# Exploring minibinder substitutions against dipicolinate synthase subunit A

The target is subunit A of dipicolinate synthase from Rhodopseudomonas, or possibly one domain of it. The binding site combines a proline-rich loop, a short helix and a neighboring strand.

Target sequence: MGPAHQEANGRIAVCVVGDGDVVVQLLERLANMGVRVHATADTIDDYSVLERIGAVPHRFEDMPAVAAGIDLLISTSFSRPIGATVLARLPESAVVIDLAGPPGSVDFEVAQRLARRAIWEPPVDGRFDASWRSVADQIEKL

Starting binder: DRAREALDSLKDAARDGRFNPFFRFNYLMYFDRLSDSSALEVVRFARRYAKRNPNFKEFYRDVKKRFGRRR

Predicted complex (target, then binder):
């Protein structure tokens, strides 16, 4: 069954992993992009935010099972690191963007070993707009 | 200040038990992006810390070597 699985006509699946204000800001912008949104959720408030924008919530522990359906994975903090179990399950065409401060929250050695496209774009002076531009650029390329 | 950010990240990882091969690899990639002055501060800190913390000796050797290759 070839391209028939893409009935949304190339709508990519974007997953945001992490917590905090940057996640909320990403979700608000992604909701306006027409992409399929997945995100990690830990609290009732997390689920409420995700429900409001029509995003699919997941526990962080379930990310290895979710990874196979994700085209763009956005990692935001060390509290939810992205390691081999997730990276190995991503589609070969997937892109990983790491928005965490130094030294990032994605296992870049594993990503390199697995030939996964992983980009570290730490916030410049904490500015979200630059981080969003990097995310938006990757969405347009997919 | 990049030096302060770089040092705080390393100190936090040491304190929180997050100094593992994953963190170390990423930190070395980050280290390569630091200015010479910031990188030197990291090397000096790593040298002092390794004296009391043998598990940092290999890390100190790595940053010292990478700093020396900046020529």
């Amino acid at each position: 069954m070839g391209p028939a699985h893409q009935e949304a006509n190339g709508r990519i699946a974007v997953c945001v992993v992490g917590d905090g204000d940057v996640v909320v800001q990403l979700l608000e912008r992604l909701a306006n992009m027409g992409v399929r949104v997945h995100a990690t959720a830990d609290t009732i408030d997390d689920y409420s935010v995700l429900e409001r924008i029509g995003a699919v919530p997941h526990r962080f522990e379930d990310m290895p099972a979710v990874a196979a359906g994700i085209d763009l994975l956005i990692s935001t903090s060390f509290s939810r690191p992205i390691g081999a179990t997730v990276l190995a399950r991503l589609p070969e065409s997937a892109v990983v963007i790491d928005l965490a401060g130094p030294p990032g929250s994605v296992d870049f050695e594993v990503a390199q070993r697995l030939a996964r496209r992983a980009i570290w774009e730490p916030p410049v002076d904490g500015r979200f707009d630059a981080s969003w531009r990097s995310v938006a650029d990757q969405i347009e390329k997919l | 200040d990049r030096a302060r950010e770089a040092l705080d990240s390393l100190k936090d990882a040491a304190r929180d038990g997050r100094f593992n091969p994953f963190f170390r690899f990423n930190y070395l990639m980050y280290f390569d992006r630091l200015s010479d002055s910031s990188a030197l501060e990291v090397v000096r800190f790593a040298r002092r810390y390794a004296k009391r913390n043998p598990n940092f000796k290999e890390f100190y050797r790595d940053v010292k070597k990478r700093f020396g290759r900046r020529r």

None of these binders has been made or tested; all structures and binding effects are computed.

The binder has 71 residues, so every higher number below belongs to the target. Its second helix initially makes most of the contacts, lying against the target's P102 to E109 stretch and W120. Each round modifies the incumbent, the best design so far.

## Round 1: Y to M at position 27, M to L at position 29

Probably, this pair leaves the binder holding the target far more tightly in the model, and it becomes the incumbent. Both sit in helix 2. Where Y27 touched only P103, flexible M27 also reaches P102, while L29 keeps F108 and adds W120.

Nearby, binder N26 gains W120 but loses its P103 packing and F108 hydrogen bond. Y30 gains P122, and R33 trades packing on W120 for a hydrogen bond to its backbone. Better nonpolar fit is a plausible cause, though neither substitution can be credited alone.

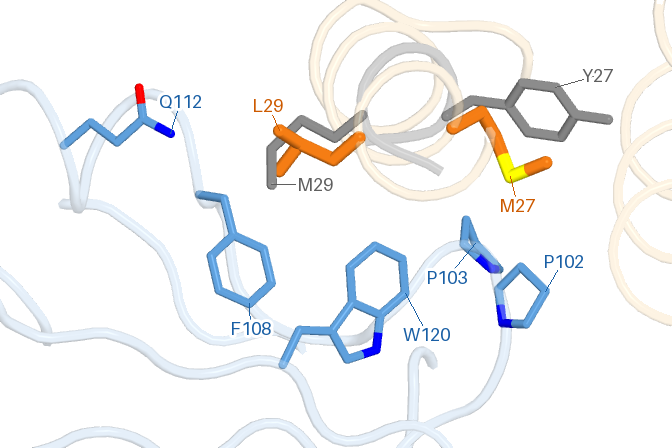
Y to M at position 27 and M to L at position 29 near P102, P103, F108 and W120, with old side chains gray, new ones orange and target residues blue. Here and below, any dashes link polar atoms that lie close in one sampled model; the discussion ignores those that don't recur across predictions.

## Round 2: F to Y at position 22

The added hydroxyl appears to impair predicted binding severely. F22, in helix 2, packs against P81, S105, V106 and D107, whereas tyrosine retains only P81 and D107. Binder N26 picks up F108, but this loop surface seems to suit a plain ring.

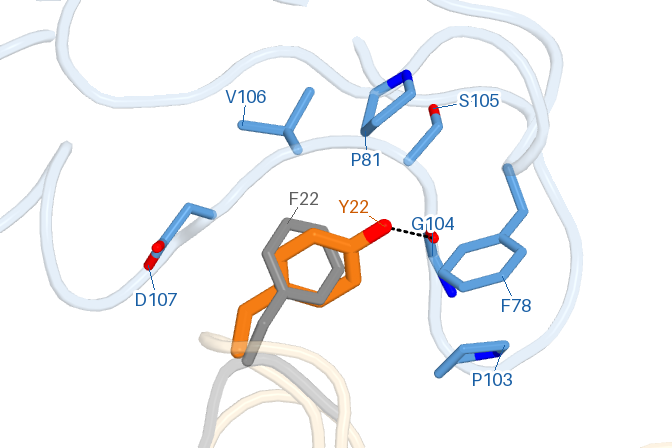
F to Y at position 22, beside P81 and S105 to D107.

## Round 3: D to N at position 1, Y to I at position 30

Against the incumbent, these substitutions lower predicted affinity sharply. D1 only grazes D125, while Y30 lies against P102, W120 and P122. The variant has no reliable pose, but losing a ring that suits prolines and tryptophan is the likelier problem.

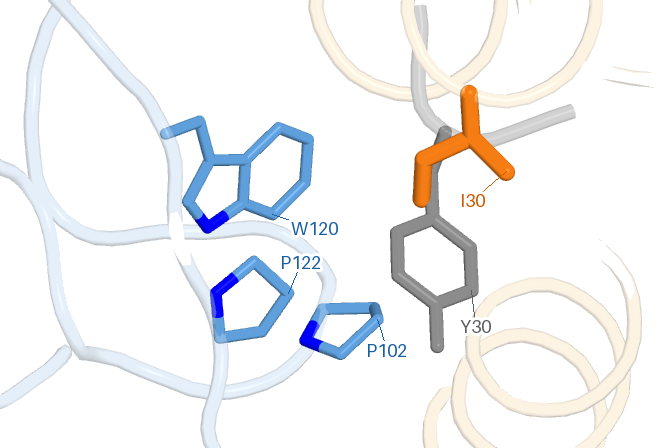
Y to I at position 30, near P102, W120 and P122.

## Round 4: F to L at position 25, Y to F at position 30

This pair probably leaves binding much weaker, according to the prediction. Leucine removes the helix 2 ring resting on F108, E109 and Q112, and phenylalanine removes the hydroxyl from position 30. With no dependable placement, the two losses cannot be separated.

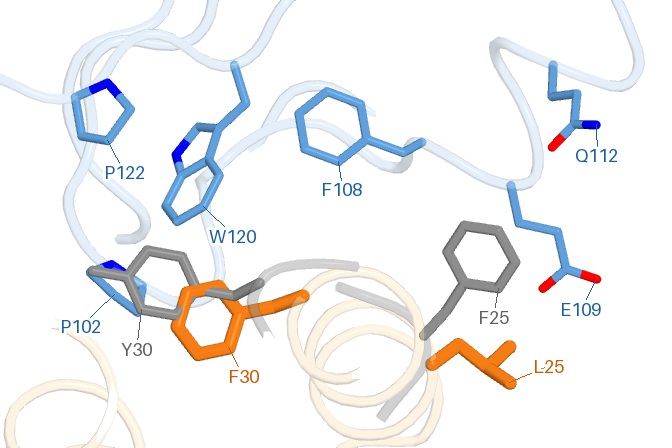
F to L at position 25 and Y to F at position 30, near F108, Q112 and W120.

## Round 5: S to P at position 9, F to I at position 25

These substitutions appear to do major harm to modelled binding. Proline still touches P102 as serine did, but may distort helix 1. Isoleucine keeps only E109, giving up F108 and Q112, perhaps because it lacks the ring's reach.

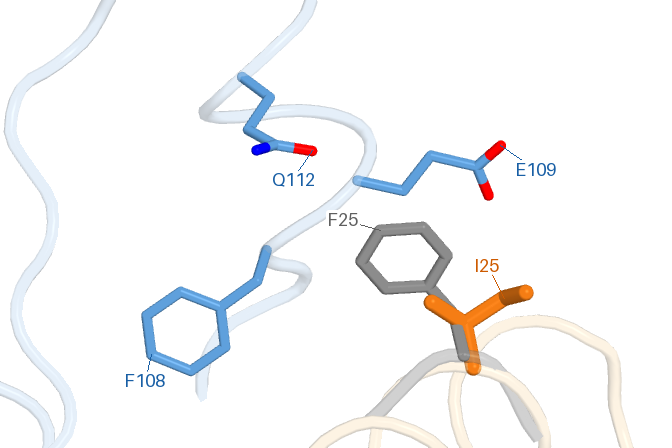
F to I at position 25, facing F108, E109 and Q112.

## Round 6: F to L at position 67

Relative to the incumbent, leucine raises predicted affinity and is carried forward. Neither side chain at this helix 4 position touches the target consistently, so contacts do not explain the gain. The binder's own packing may be involved.

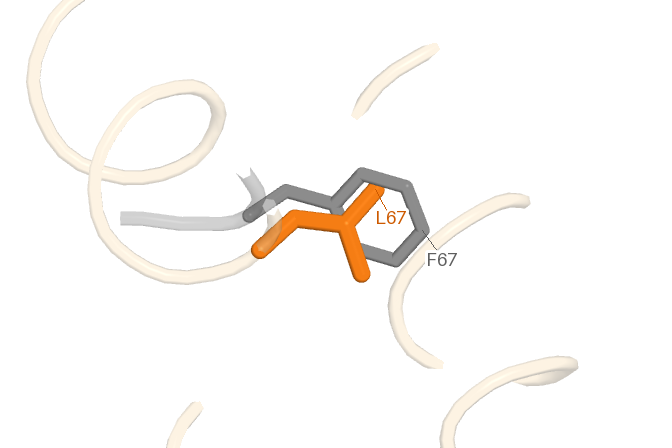
F to L at position 67, with no target residue close enough to show.

## Round 7: F to Y at position 22

On the updated incumbent, tyrosine probably leaves predicted binding far weaker. It keeps F78, V106 and D107 and hydrogen-bonds to the backbone of S105 and V106, but stops packing on P81 and S105. As in round 2, the snug fit of phenylalanine seems worth more than a hydroxyl.

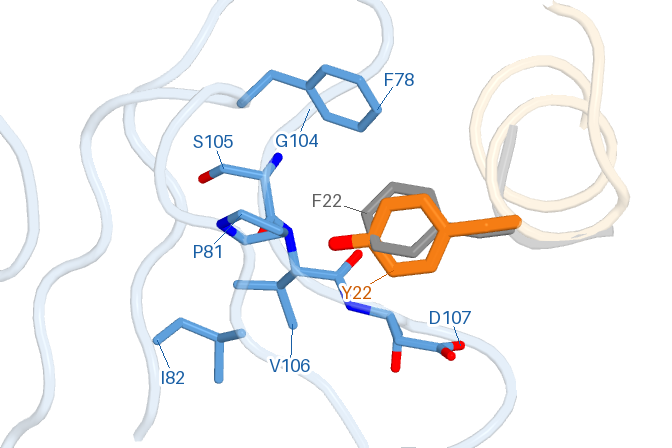
F to Y at position 22, among F78, P81, S105 and V106.

## Round 8: R to L at position 2, F to K at position 25

The pair appears to damage predicted binding heavily, and no convincing pose emerges. R2, in helix 1, only brushes P122 to V124. Replacing the ring against F108 with a flexible, charged lysine looks the costlier change.

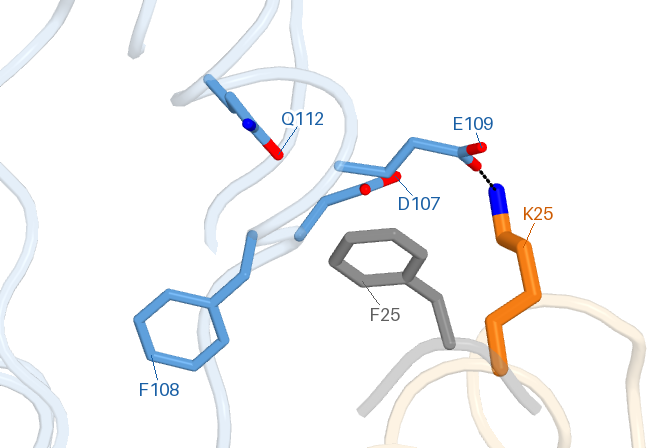
F to K at position 25, near F108, E109 and Q112.

## Round 9: R to I at position 2, N to Q at position 26

Compared with the incumbent, computed affinity falls steeply. Binder N26 hydrogen-bonds to the backbone of P103 and V106 and packs on W120. Glutamine offers the same amide one carbon farther out, which may spoil that geometry. However, the variant cannot be placed reliably, and position 2 may contribute.

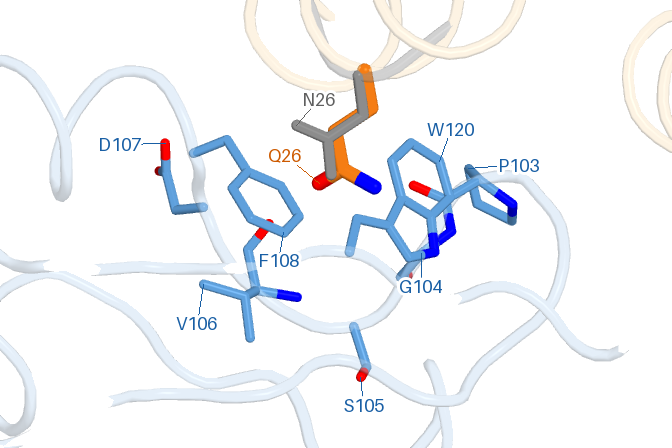
N to Q at position 26, overlaid on the earlier pose near P103, V106 and W120.

## Round 10: F to Y at position 25, Y to R at position 30

Together these probably leave a much looser binder in the model, with no trustworthy pose. Position 25 stays aromatic, while position 30 exchanges its ring for a charged chain that may fit poorly among P102, W120 and P122.

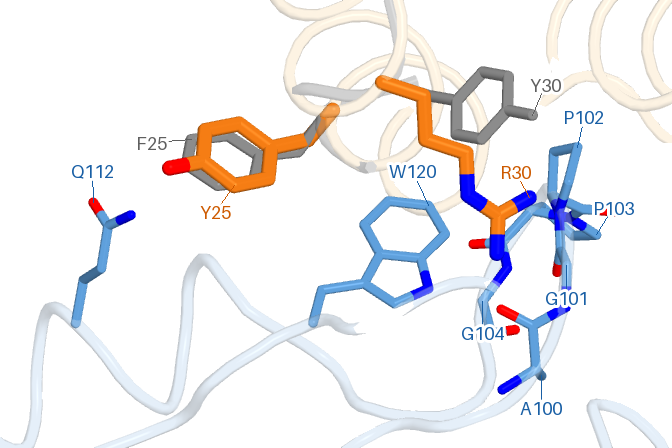
F to Y at position 25 and Y to R at position 30, overlaid on the earlier pose near P102, Q112 and W120.

## Round 11: F to I at position 22

Isoleucine appears to impair predicted binding greatly. It retains D107 but loses F78, P81, S105 and V106. Being hydrophobic is apparently not enough without the length and flat face of phenylalanine.

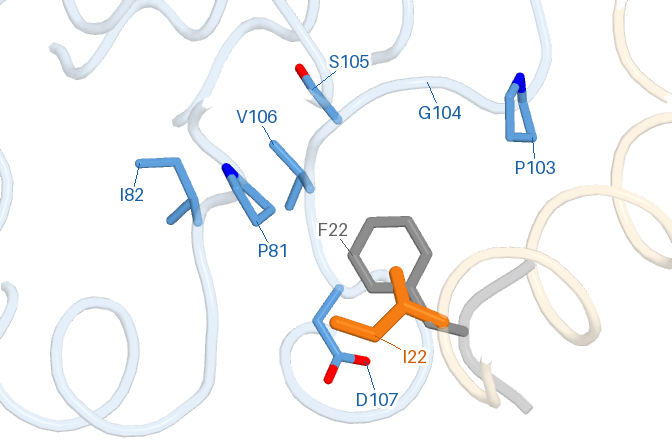
F to I at position 22, near P81 and S105 to D107.

## Round 12: F to V at position 22

With the incumbent as baseline, valine lowers expected affinity drastically. The model cannot settle on a pose, consistent with an even shorter side chain failing to span the surface from F78 to D107.

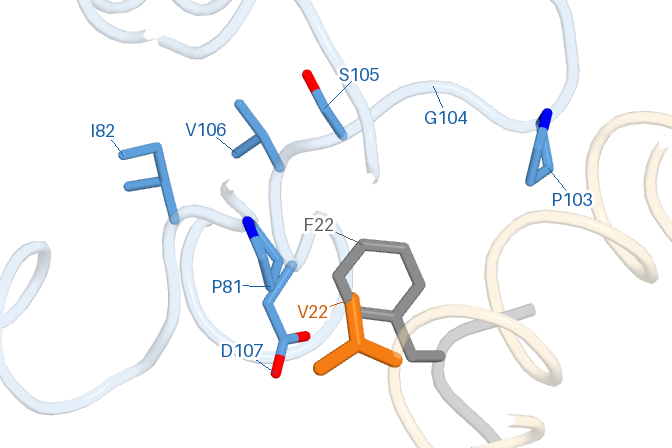
F to V at position 22, near P81, V106 and D107.

## Round 13: P to R at position 21, Y to E at position 49

This pair probably tightens binding, the prediction suggests, and both join the incumbent. P21, in helix 2, had no stable target contact. Arginine forms salt bridges with D107 and E109 and packs on E109, while neighboring F22 gains G104.

Position 49, in helix 3, has no lasting contact before or after. Charge pairing is an appealing explanation, but removing proline or adding glutamate could also matter.

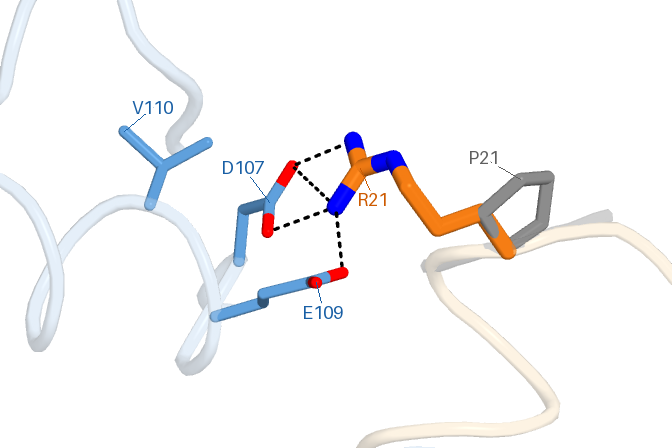
P to R at position 21, beside D107 and E109.

## Round 14: R to Q at position 21, F to Y at position 25

The pair appears to have little effect on predicted binding and is not kept. Glutamine replaces the salt bridges with a hydrogen bond to E109. Tyrosine still packs on F108 and E109, and now hydrogen-bonds to Q112.

Either both changes are mild or they offset each other. Tolerance of Y25 here also points to position 30 as the likelier trouble in round 10.

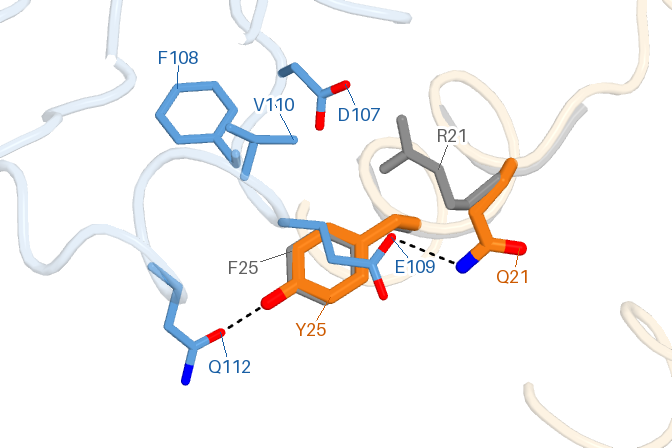
R to Q at position 21 and F to Y at position 25, near D107, F108, E109 and Q112.

## Round 15: E to R at position 41, N to Q at position 55

These substitutions keep predicted affinity near baseline, and the incumbent stays. The positions lie in helices 3 and 4, and neither engages the target steadily before or after.

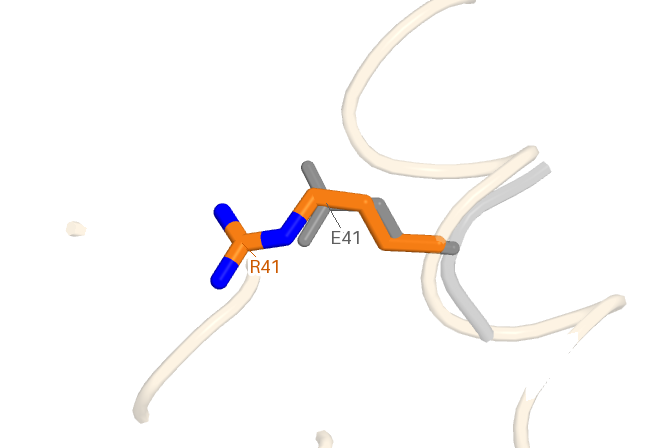
E to R at position 41, with no target residue near enough to draw.

## Round 16: F to H at position 25, N to Y at position 26

Probably, this pair leaves modelled binding far weaker, and its pose is uncertain. Histidine puts a smaller, more polar ring against F108. Bulky tyrosine is unlikely to reproduce asparagine's hydrogen bonds to the target backbone. Either could be responsible.

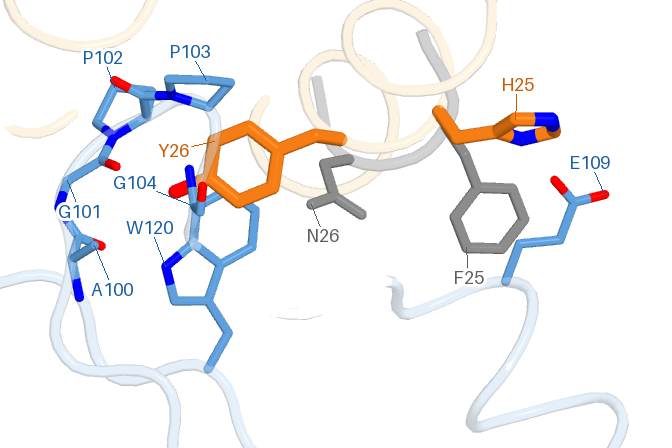
F to H at position 25 and N to Y at position 26, overlaid on the earlier pose near P103, E109 and W120.

## Round 17: R to D at position 4

This charge reversal appears to leave predicted binding about the same and is not adopted. Neither side chain at this helix 1 position makes a persistent target contact.

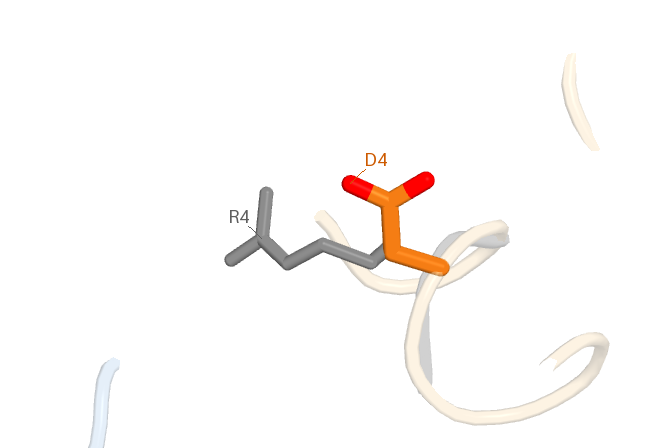
R to D at position 4, with no target residue in range to show.

## Round 18: E to R at position 41

Against the incumbent, arginine alone holds computed affinity roughly level and is not retained. As in round 15, position 41 has no regular contact with the target, whichever charge it carries.

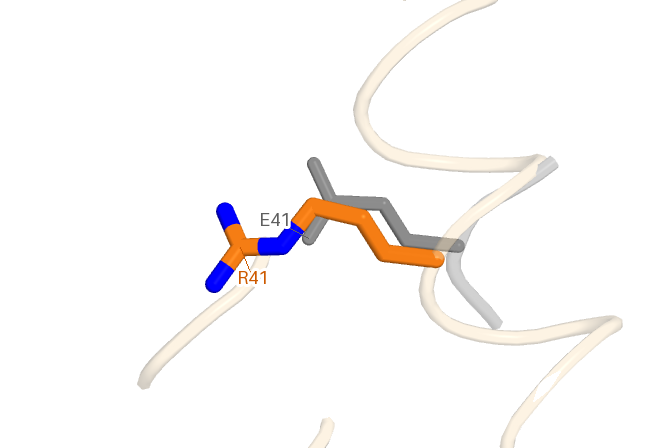
E to R at position 41, with no target residue close enough to include.

## What the target wants

The best design comes from round 13 and carries R21, M27, L29, E49 and L67. It is predicted to bind far better than the start, with a confidently modelled interface.

Final binder: DRAREALDSLKDAARDGRFNRFFRFNMLLYFDRLSDSSALEVVRFARREAKRNPNFKEFYRDVKKRLGRRR

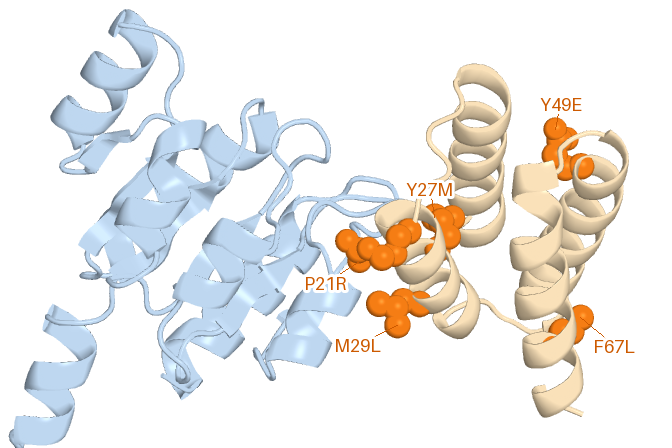
The final complex, with the target pale blue, the binder pale orange and side chains that differ from the start as orange spheres.

The predictions favor an interface carried by binder helix 2. The clearest preference is phenylalanine at position 22, against F78 and G104 to D107. Position 25 seems to need phenylalanine or possibly tyrosine beside F108. Asparagine at 26 reaches the target backbone, and tyrosine at 30 covers P102, W120 and P122, though both were only ever replaced alongside another residue.

Around these, the models favor nonpolar M27 on the prolines and L29 on F108 and W120, with F23 touching P103 and R33 bonding to the W120 backbone. Arginine at 21 complements D107 and E109, although glutamine does about as well when paired with Y25. Leucine at 67 helps without steady target contact.

The predictions argue against tyrosine or short branched side chains at 22 and, more tentatively, against giving up the six-membered ring at 25, enlarging N26 or replacing Y30.